Side-chain substitutions in a minibinder for a Bacillaceae DUF2624 protein

The starting design is a helical minibinder of 94 residues, set against a DUF2624 domain-containing protein from Bacillaceae. Every structure and outcome here is computed, and none comes from a binding measurement.

Target sequence, possibly one domain of the protein: MNPIVAHMVNQKLNHLTPEELISLANQHNFPVTMQEATKVVHILRRYKINVNNATQRKTILQAIGQEVNQQKANMIAAMIDDYLNK

Starting binder sequence: PSLAEKLSPVFDELVNEMAGRVSPDMTYEEAAALFDEFIASAFKIIAERGEPELARFLRFLLPDSPELKRKTVGVAVKHMLKVKKEKEARGELN

Backbone model:
């Protein structure tokens, strides 16, 4: 992956707001409440995001499933994968 | 392929075309202007290829504060300087 692209992706995820997440989810016809988006963002802030770290990705997805909603965790993960990687 | 995987070759092409224009003693203002041109050229390539979803993705990735933009410009210049040095070592720049 081009280093500039990787930086821009990592930087966006490290500063993602609940409002941006809601906007992104609405673009995918997958509504997320402000409360849910806030929880997801709080989980993301536990990590220094590195899109090349598959273990980190799995850990983040498990936390979203446990702390927010398992069904929505899978849909949020699919949306993020569509933007970030396979 | 992911949108990040689709965007990567576009950025690789532009880095290769524009690396000769960076120098280690550029001011931030010069570097930011070059980065803005780089991004505009990326949008032009994406539009020519008819990839509106990729264009929306690039817009989503753009830095949304001066502090974040400075970091992104710094990464871009650092990478372009590396590519410029590699091309000079191979005799590929005039």
């Amino acid at each position: 992956m081009n280093p500039i692209v990787a930086h821009m992706v990592n930087q966006k995820l490290n500063h993602l707001t609940p409002e941006e997440l809601i906007s992104l989810a609405n673009q995918h016809n997958f509504p997320v409440t402000m409360q849910e988006a806030t929880k997801v963002v709080h989980i993301l802030r536990r990590y220094k995001i590195n899109v090349n770290n598959a273990t980190q990705r799995k850990t983040i997805l498990q936390a979203i499933g446990q702390e927010v909603n398992q069904q929505k965790a899978n849909m949020i993960a699919a949306m993020i994968d569509d933007y970030l990687n396979k | 392929p992911s949108l990040a995987e689709k965007l990567s070759p576009v950025f690789d092409e532009l880095v290769n075309e524009m690396a000769g224009r960076v120098s280690p003693d550029m001011t931030y203002e010069e570097a930011a202007a070059l980065f803005d041109e780089f991004i505009a050229s990326a949008f032009k390539i994406i539009a020519e290829r008819g990839e509106p979803e990729l264009a929306r993705f690039l817009r989503f990735l753009l830095p949304d504060s001066p502090e974040l933009k400075r970091k992104t410009v710094g990464v871009a210049v650092k990478h372009m300087l590396k590519v410029k040095k590699e091309k000079e070592a191979r005799g590929e720049l005039n």

In the binder's first helix, Leu7 and Phe11 lie against the target's N-terminal helix, while Leu3 and Ala4 form backbone hydrogen bonds with target Asp82 and Tyr83. From the third helix, Phe57, Phe60 and Leu61 reach target Tyr83, Lys12, Leu16, Met8 and Val9. Binder Asp64 forms a salt bridge with target Lys12, and the fourth helix runs along the target from Pro3 to His15.

Each step alters the parent sequence, meaning the best design so far. Substitutions always refer to the binder.

1. The substitutions are A4L, F11Y, F57I and L61Q. Ala4 touches target Met1 and Tyr83; Phe11, target Asn2, Ile4, Val5 and Met8; Phe57, target Tyr83; and Leu61, target Met8 and Val9. Predicted affinity is about the same, so the parent sequence stays. Leu4 adds target Val9 and Leu84 but loses the backbone bond to Tyr83, and Gln61 gives up target Val9. Gains and losses may cancel.

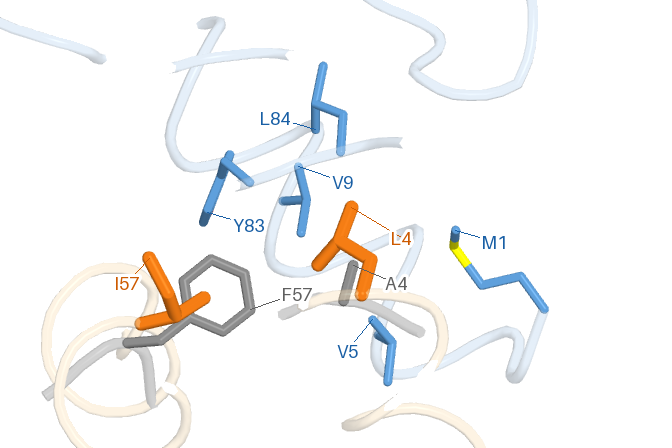
A4L and F57I near target Met1, Val5, Val9, Tyr83 and Leu84, with old side chains gray, new ones orange and target residues blue. Throughout, dashed lines are the polar contacts of just the one model drawn; the text goes by what most predictions agree on, which may be fewer bonds.

2. M18T replaces a first-helix methionine that has no lasting contact with the target. The variant scores level with the parent sequence and is not kept. Thr18 also stays off the interface, which probably explains the indifference.

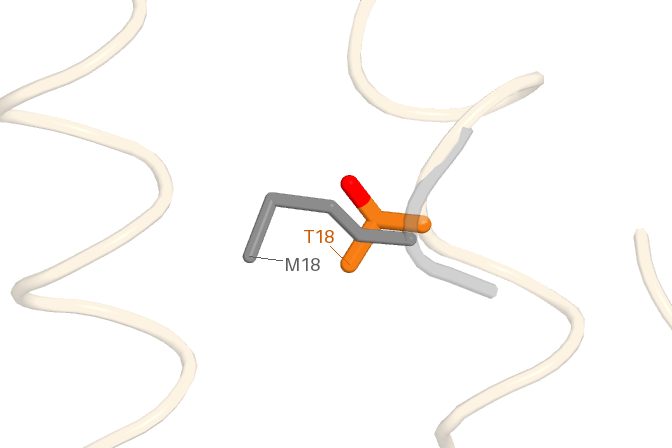
M18T, with no target residue near enough to draw.

3. D12N changes a first-helix aspartate hydrogen-bonded to target Asn2, and G74D a fourth-helix glycine outside the interface. Predicted affinity is higher, and both enter the parent sequence. Asn12 keeps the bond, and Asp74 makes no stable contact. Binder Ser2 gains target Leu84 and binder Phe60 gains target Leu24, while binder Ala4 leaves target Met1. A neutral partner may suit Asn2, or replacing flexible glycine may steady the helix; the two effects cannot be separated.

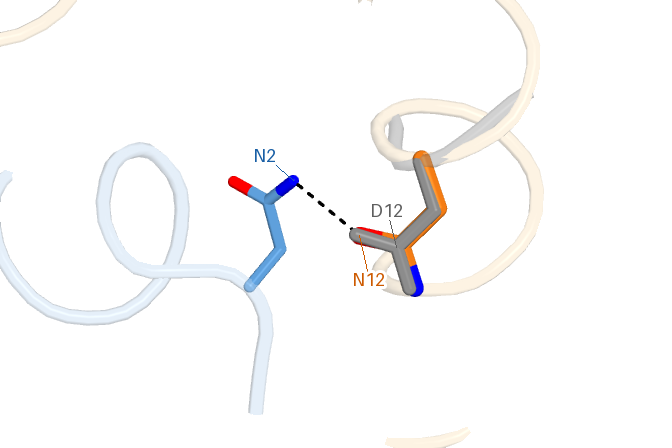
D12N beside target Asn2.

4. L62K and K71R alter two peripheral residues: loop residue Leu62 grazes target Met8 and Lys12, and Lys71 in the fourth helix grazes target His7 and Gln11. The pair scores below the parent sequence and is dropped. Those light contacts persist and Arg71 just reaches target His15, but binder Phe60 loses target Leu24. That loss, or added positive charge near target Lys12, could contribute.

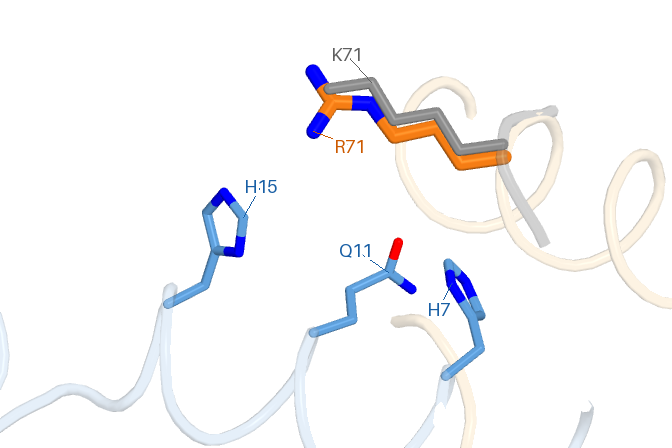
K71R with target His7, Gln11 and His15.

5. P1M replaces the binder's first residue, which only brushes target Lys86. Predicted affinity is lower, and the parent sequence stands. The methionine finds no steady partner. Despite some new contacts elsewhere, binder Ser2 loses target Leu84, and binder Ala4 loses its backbone bond to target Tyr83. In this sequence context, the cost may come from unsettling these neighbors.

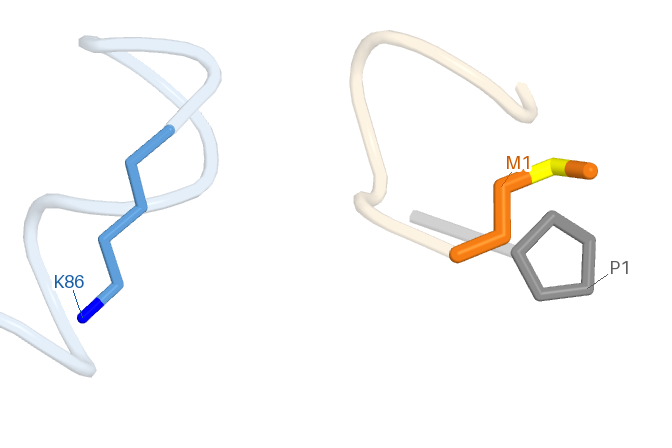
P1M near target Lys86.

6. This step combines F60E and V75Y. Phe60 rests against target Lys12, Leu16 and Leu24, and Val75, in the fourth helix, against target His7. The design scores below the parent sequence and is set aside. Glu60 keeps the backbone bond to target Lys12 and bonds to Gln27, but the ring's packing is gone. Tyr75 adds target Pro3 and Ile4, while binder Leu3 loses its bond to target Asp82. A carboxylate probably suits the leucine patch poorly, although the tyrosine may share the blame.

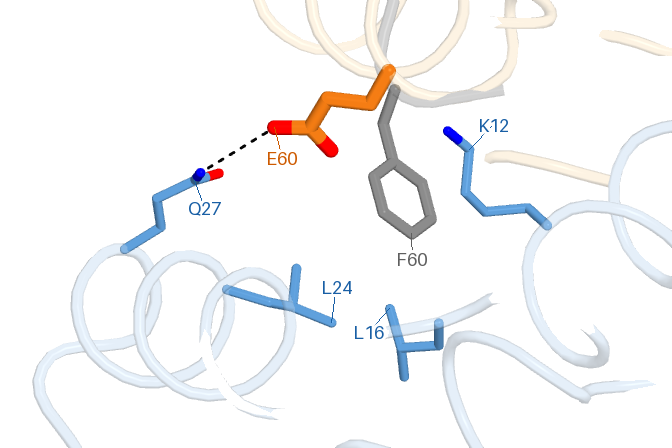
F60E among target Lys12, Leu16, Leu24 and Gln27.

7. S8L, R56S, L62Y and V75Q come together. Ser8, in the first helix, bonds to the backbone of target Asn2, and Val75 touches target His7. Arg56 skims target Gln27, and Leu62 skims target Met8 and Lys12. Predicted affinity hardly moves, and none is retained. Leu8 trades the bond for packing against target Met1, Asn2 and Val5, Gln75 still meets target His7, and Ser56 and Tyr62 offer little or no contact. The exchanges appear roughly even.

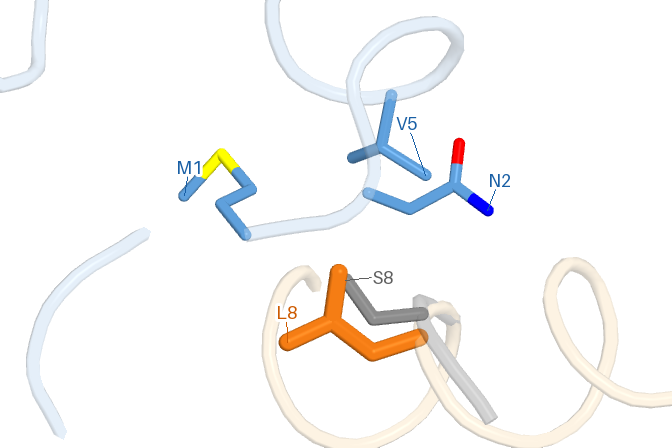
S8L with target Met1, Asn2 and Val5.

8. F60W enlarges the ring that lies against target Lys12, Leu16 and Leu24. The result is lower predicted affinity, so phenylalanine stays. Trp60 holds target Lys12 and Leu24 but exchanges Leu16 for Tyr83. Since both side chains are aromatic, the patch seems to select for shape as well as nonpolar character.

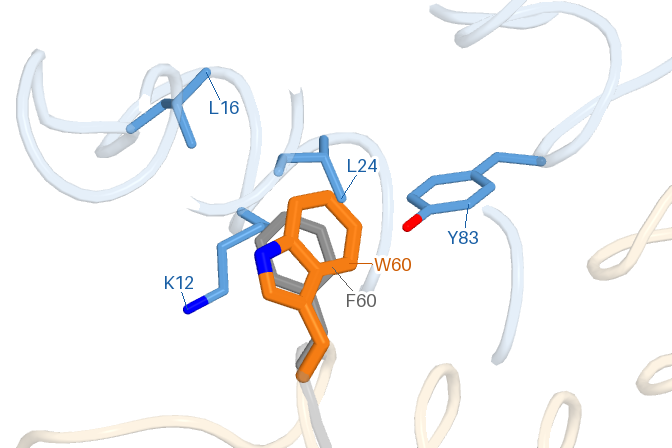
F60W among target Lys12, Leu16, Leu24 and Tyr83.

9. S8L now appears alone, removing the hydroxyl that bonds to the backbone of target Asn2. It scores about even with the parent sequence and is not adopted. Leu8 leans on target Met1 and Val5, suggesting that nonpolar contact can make up for this hydrogen bond.

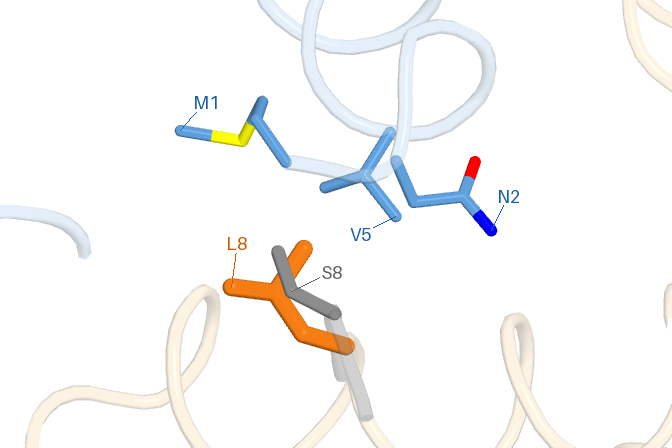
S8L beside target Met1, Asn2 and Val5.

10. P1D and F11R introduce charges. Pro1 lightly touches target Lys86, whereas Phe11 sits among target Asn2, Ile4, Val5 and Met8. Predicted affinity is far lower, and both are discarded. Asp1 has no stable contact, and Arg11 retains only target Asn2. The backbone bonds from binder Leu3 and Ala4 to the target also vanish. Placing a charge in a hydrophobic cluster is the likeliest cause, though F11R is not tested alone.

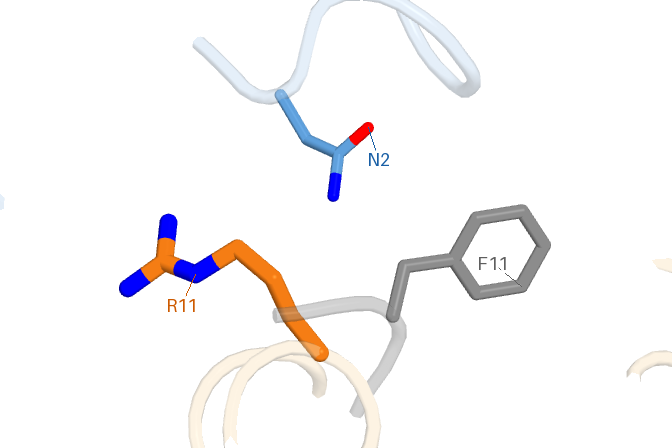
F11R near target Asn2, with the old binder laid onto the new pose.

11. A76V adds two methyl groups to a fourth-helix alanine that touches target Ile4. The variant scores above the parent sequence and replaces it. Val76 keeps that contact, and binder Val75 now reaches target Ile4 too. The larger side chain probably fills space around the isoleucine and buries it more fully.

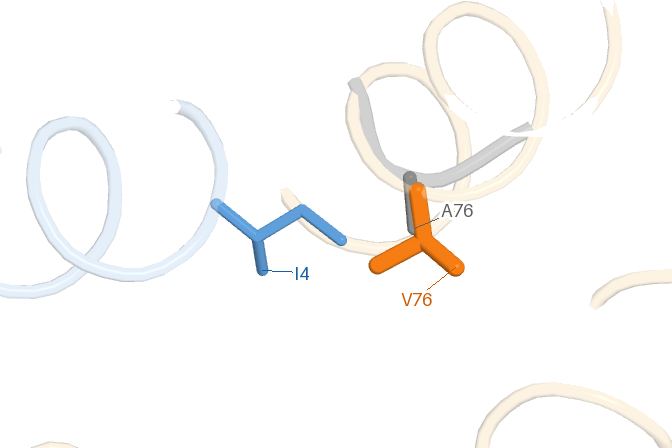
A76V against target Ile4.

12. P1M is paired with R70K. Pro1 grazes target Lys86, and Arg70, in the fourth helix, has no regular target partner. Predicted affinity is essentially unchanged, and the parent sequence remains. The new residues reproduce the old contact pattern. Unlike in step 5, neighboring contacts survive, which may be why methionine is tolerated here.

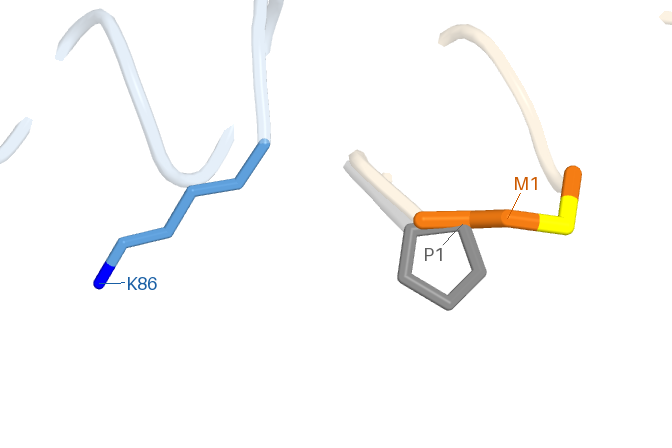
P1M beside target Lys86.

13. S2Q and S8N turn two serines into amides. Ser2 fits against target Leu84, Asn85 and Lys86 and bonds to the Leu84 backbone; Ser8 bonds to the backbone of target Asn2. This design scores far below the parent sequence and is rejected. Asn8 preserves its bond, but Gln2 loses all steady contact, and binder Leu3 and Ala4 lose their backbone bonds to target Asp82 and Tyr83. The pattern points to position 2, where glutamine may be too long, without isolating it.

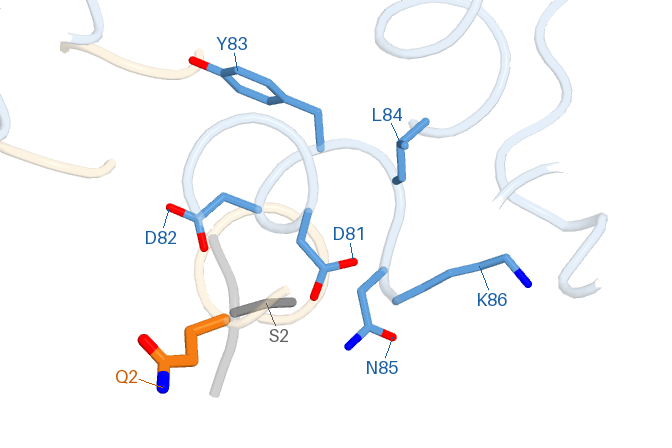
S2Q beside target residues Asp81 through Lys86.

14. The substitutions are P1M, E5Q, P9E and M18T. Pro1 and Glu5 brush target Lys86, while Pro9 and Met18 lie off the interface. Predicted affinity comes out higher, and all four are carried forward. The contacts are essentially unchanged and do not explain the gain. Removing Pro9 might regularize the first helix, since proline lacks a backbone amide hydrogen, but no single substitution can be credited.

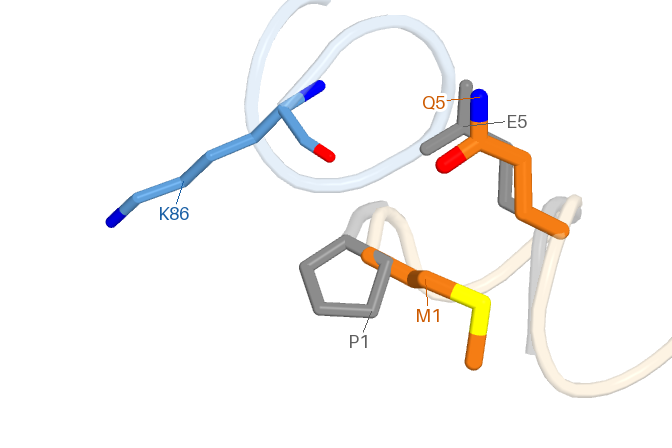
P1M and E5Q near target Lys86.

15. V75I lengthens a side chain that touches target Ile4 and His7. The variant roughly ties with the parent sequence, which keeps valine. Ile75 contacts only target His7, so the extra carbon apparently adds no useful packing.

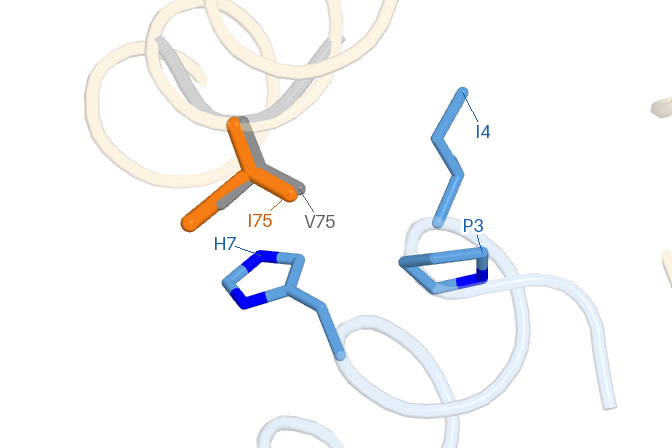
V75I with target Pro3, Ile4 and His7.

16. This step makes L3K, A4E, L58V and L62K. Leu3 and Ala4 lie along target Asp82 to Leu84, Leu58 skims target Met8, and Leu62 skims target Met8 and Lys12. Predicted affinity holds about steady, and nothing is adopted. Lys3 swaps the backbone bond to target Asp82 for a salt bridge, perhaps an even trade. Glu4 keeps the backbone bond to target Tyr83, Val58 falls out of contact, and Lys62 remains peripheral.

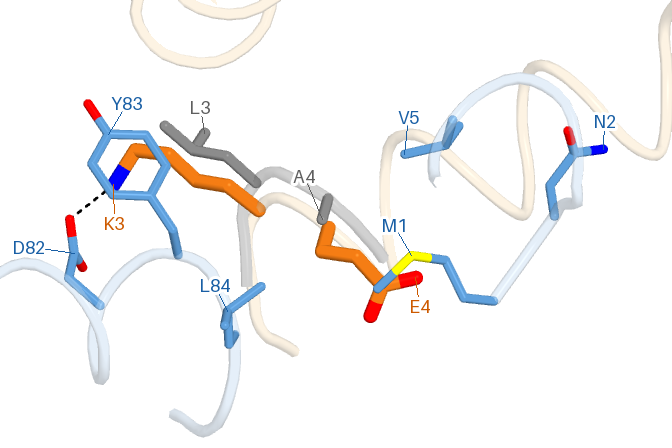
A4E and L3K among target Met1, Asn2, Val5, Asp82, Tyr83 and Leu84.

17. F57Y, L58F, F60W and L68I reshape four nonpolar residues. Phe57 touches target Tyr83, and Leu58 grazes target Met8. Phe60 meets target Lys12, Leu16, Glu20 and Leu24, and Leu68 meets target Gln11 and His15. Predicted affinity is much lower, and the set is dropped. Tyr57 and Phe58 keep the old contacts, but Trp60 abandons target Leu16, Glu20 and Leu24 for Tyr83. Ile68 loses target His15 and the backbone bond to Gln11, and binder Ser2 loses its bonds to target Leu84 and Lys86. Step 8 suggests that tryptophan accounts for part of the decline.

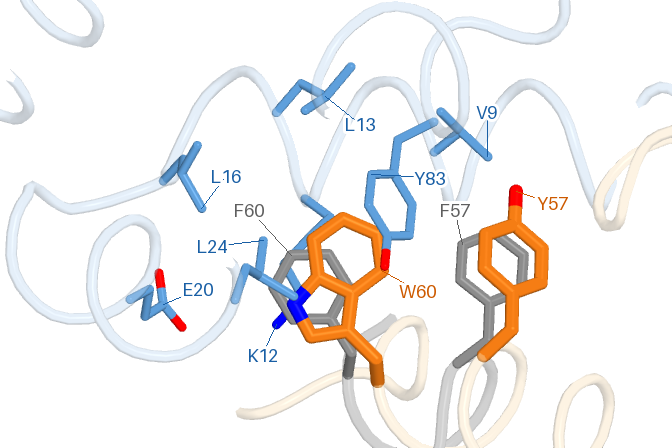
F60W and F57Y among target Val9, Lys12, Leu13, Leu16, Glu20, Leu24 and Tyr83.

The best design is the one from step 14, carrying P1M, E5Q, P9E, D12N, M18T, G74D and A76V. It scores far above the starting design, and its interface is predicted with confidence.

Final binder sequence: MSLAQKLSEVFNELVNETAGRVSPDMTYEEAAALFDEFIASAFKIIAERGEPELARFLRFLLPDSPELKRKTVDVVVKHMLKVKKEKEARGELN

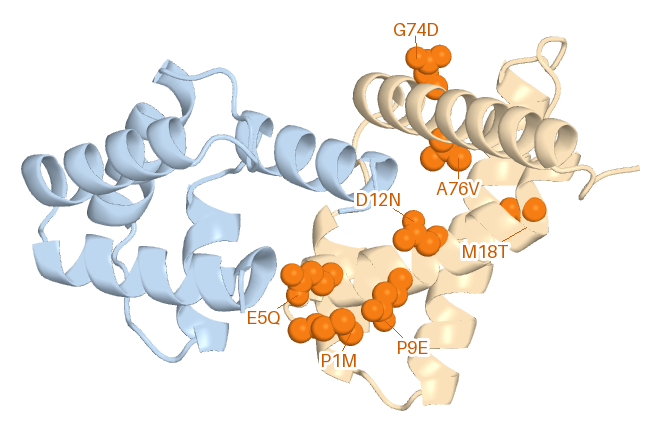
The final complex, with the target pale blue, the binder pale orange and side chains that differ from the start as orange spheres.

The predictions favor a binder that surrounds the target's N-terminal helix with well-fitted nonpolar side chains. Binder Leu7, Phe11 and Leu61 together cover target Ile4, Val5, Met8 and Val9, and valine is preferred to alanine at binder position 76. Phenylalanine at position 60 suits the target's Leu16 and Leu24 patch. Polar contacts border this core: binder Asn12 with target Asn2, binder Asp64 with target Lys12, and binder Thr72 with target His7 and Gln11. At the target's C terminus, the models favor a small hydrogen-bonding serine at binder position 2, supported by backbone bonds from positions 3 and 4.

Binder positions 8 and 75 accept some variety, and residues outside the interface are worth examining for their effect on helix stability. The predictions disfavor tryptophan at position 60 and, on the less certain evidence of combined substitutions, a charge at position 11 or 60 or a long side chain at position 2.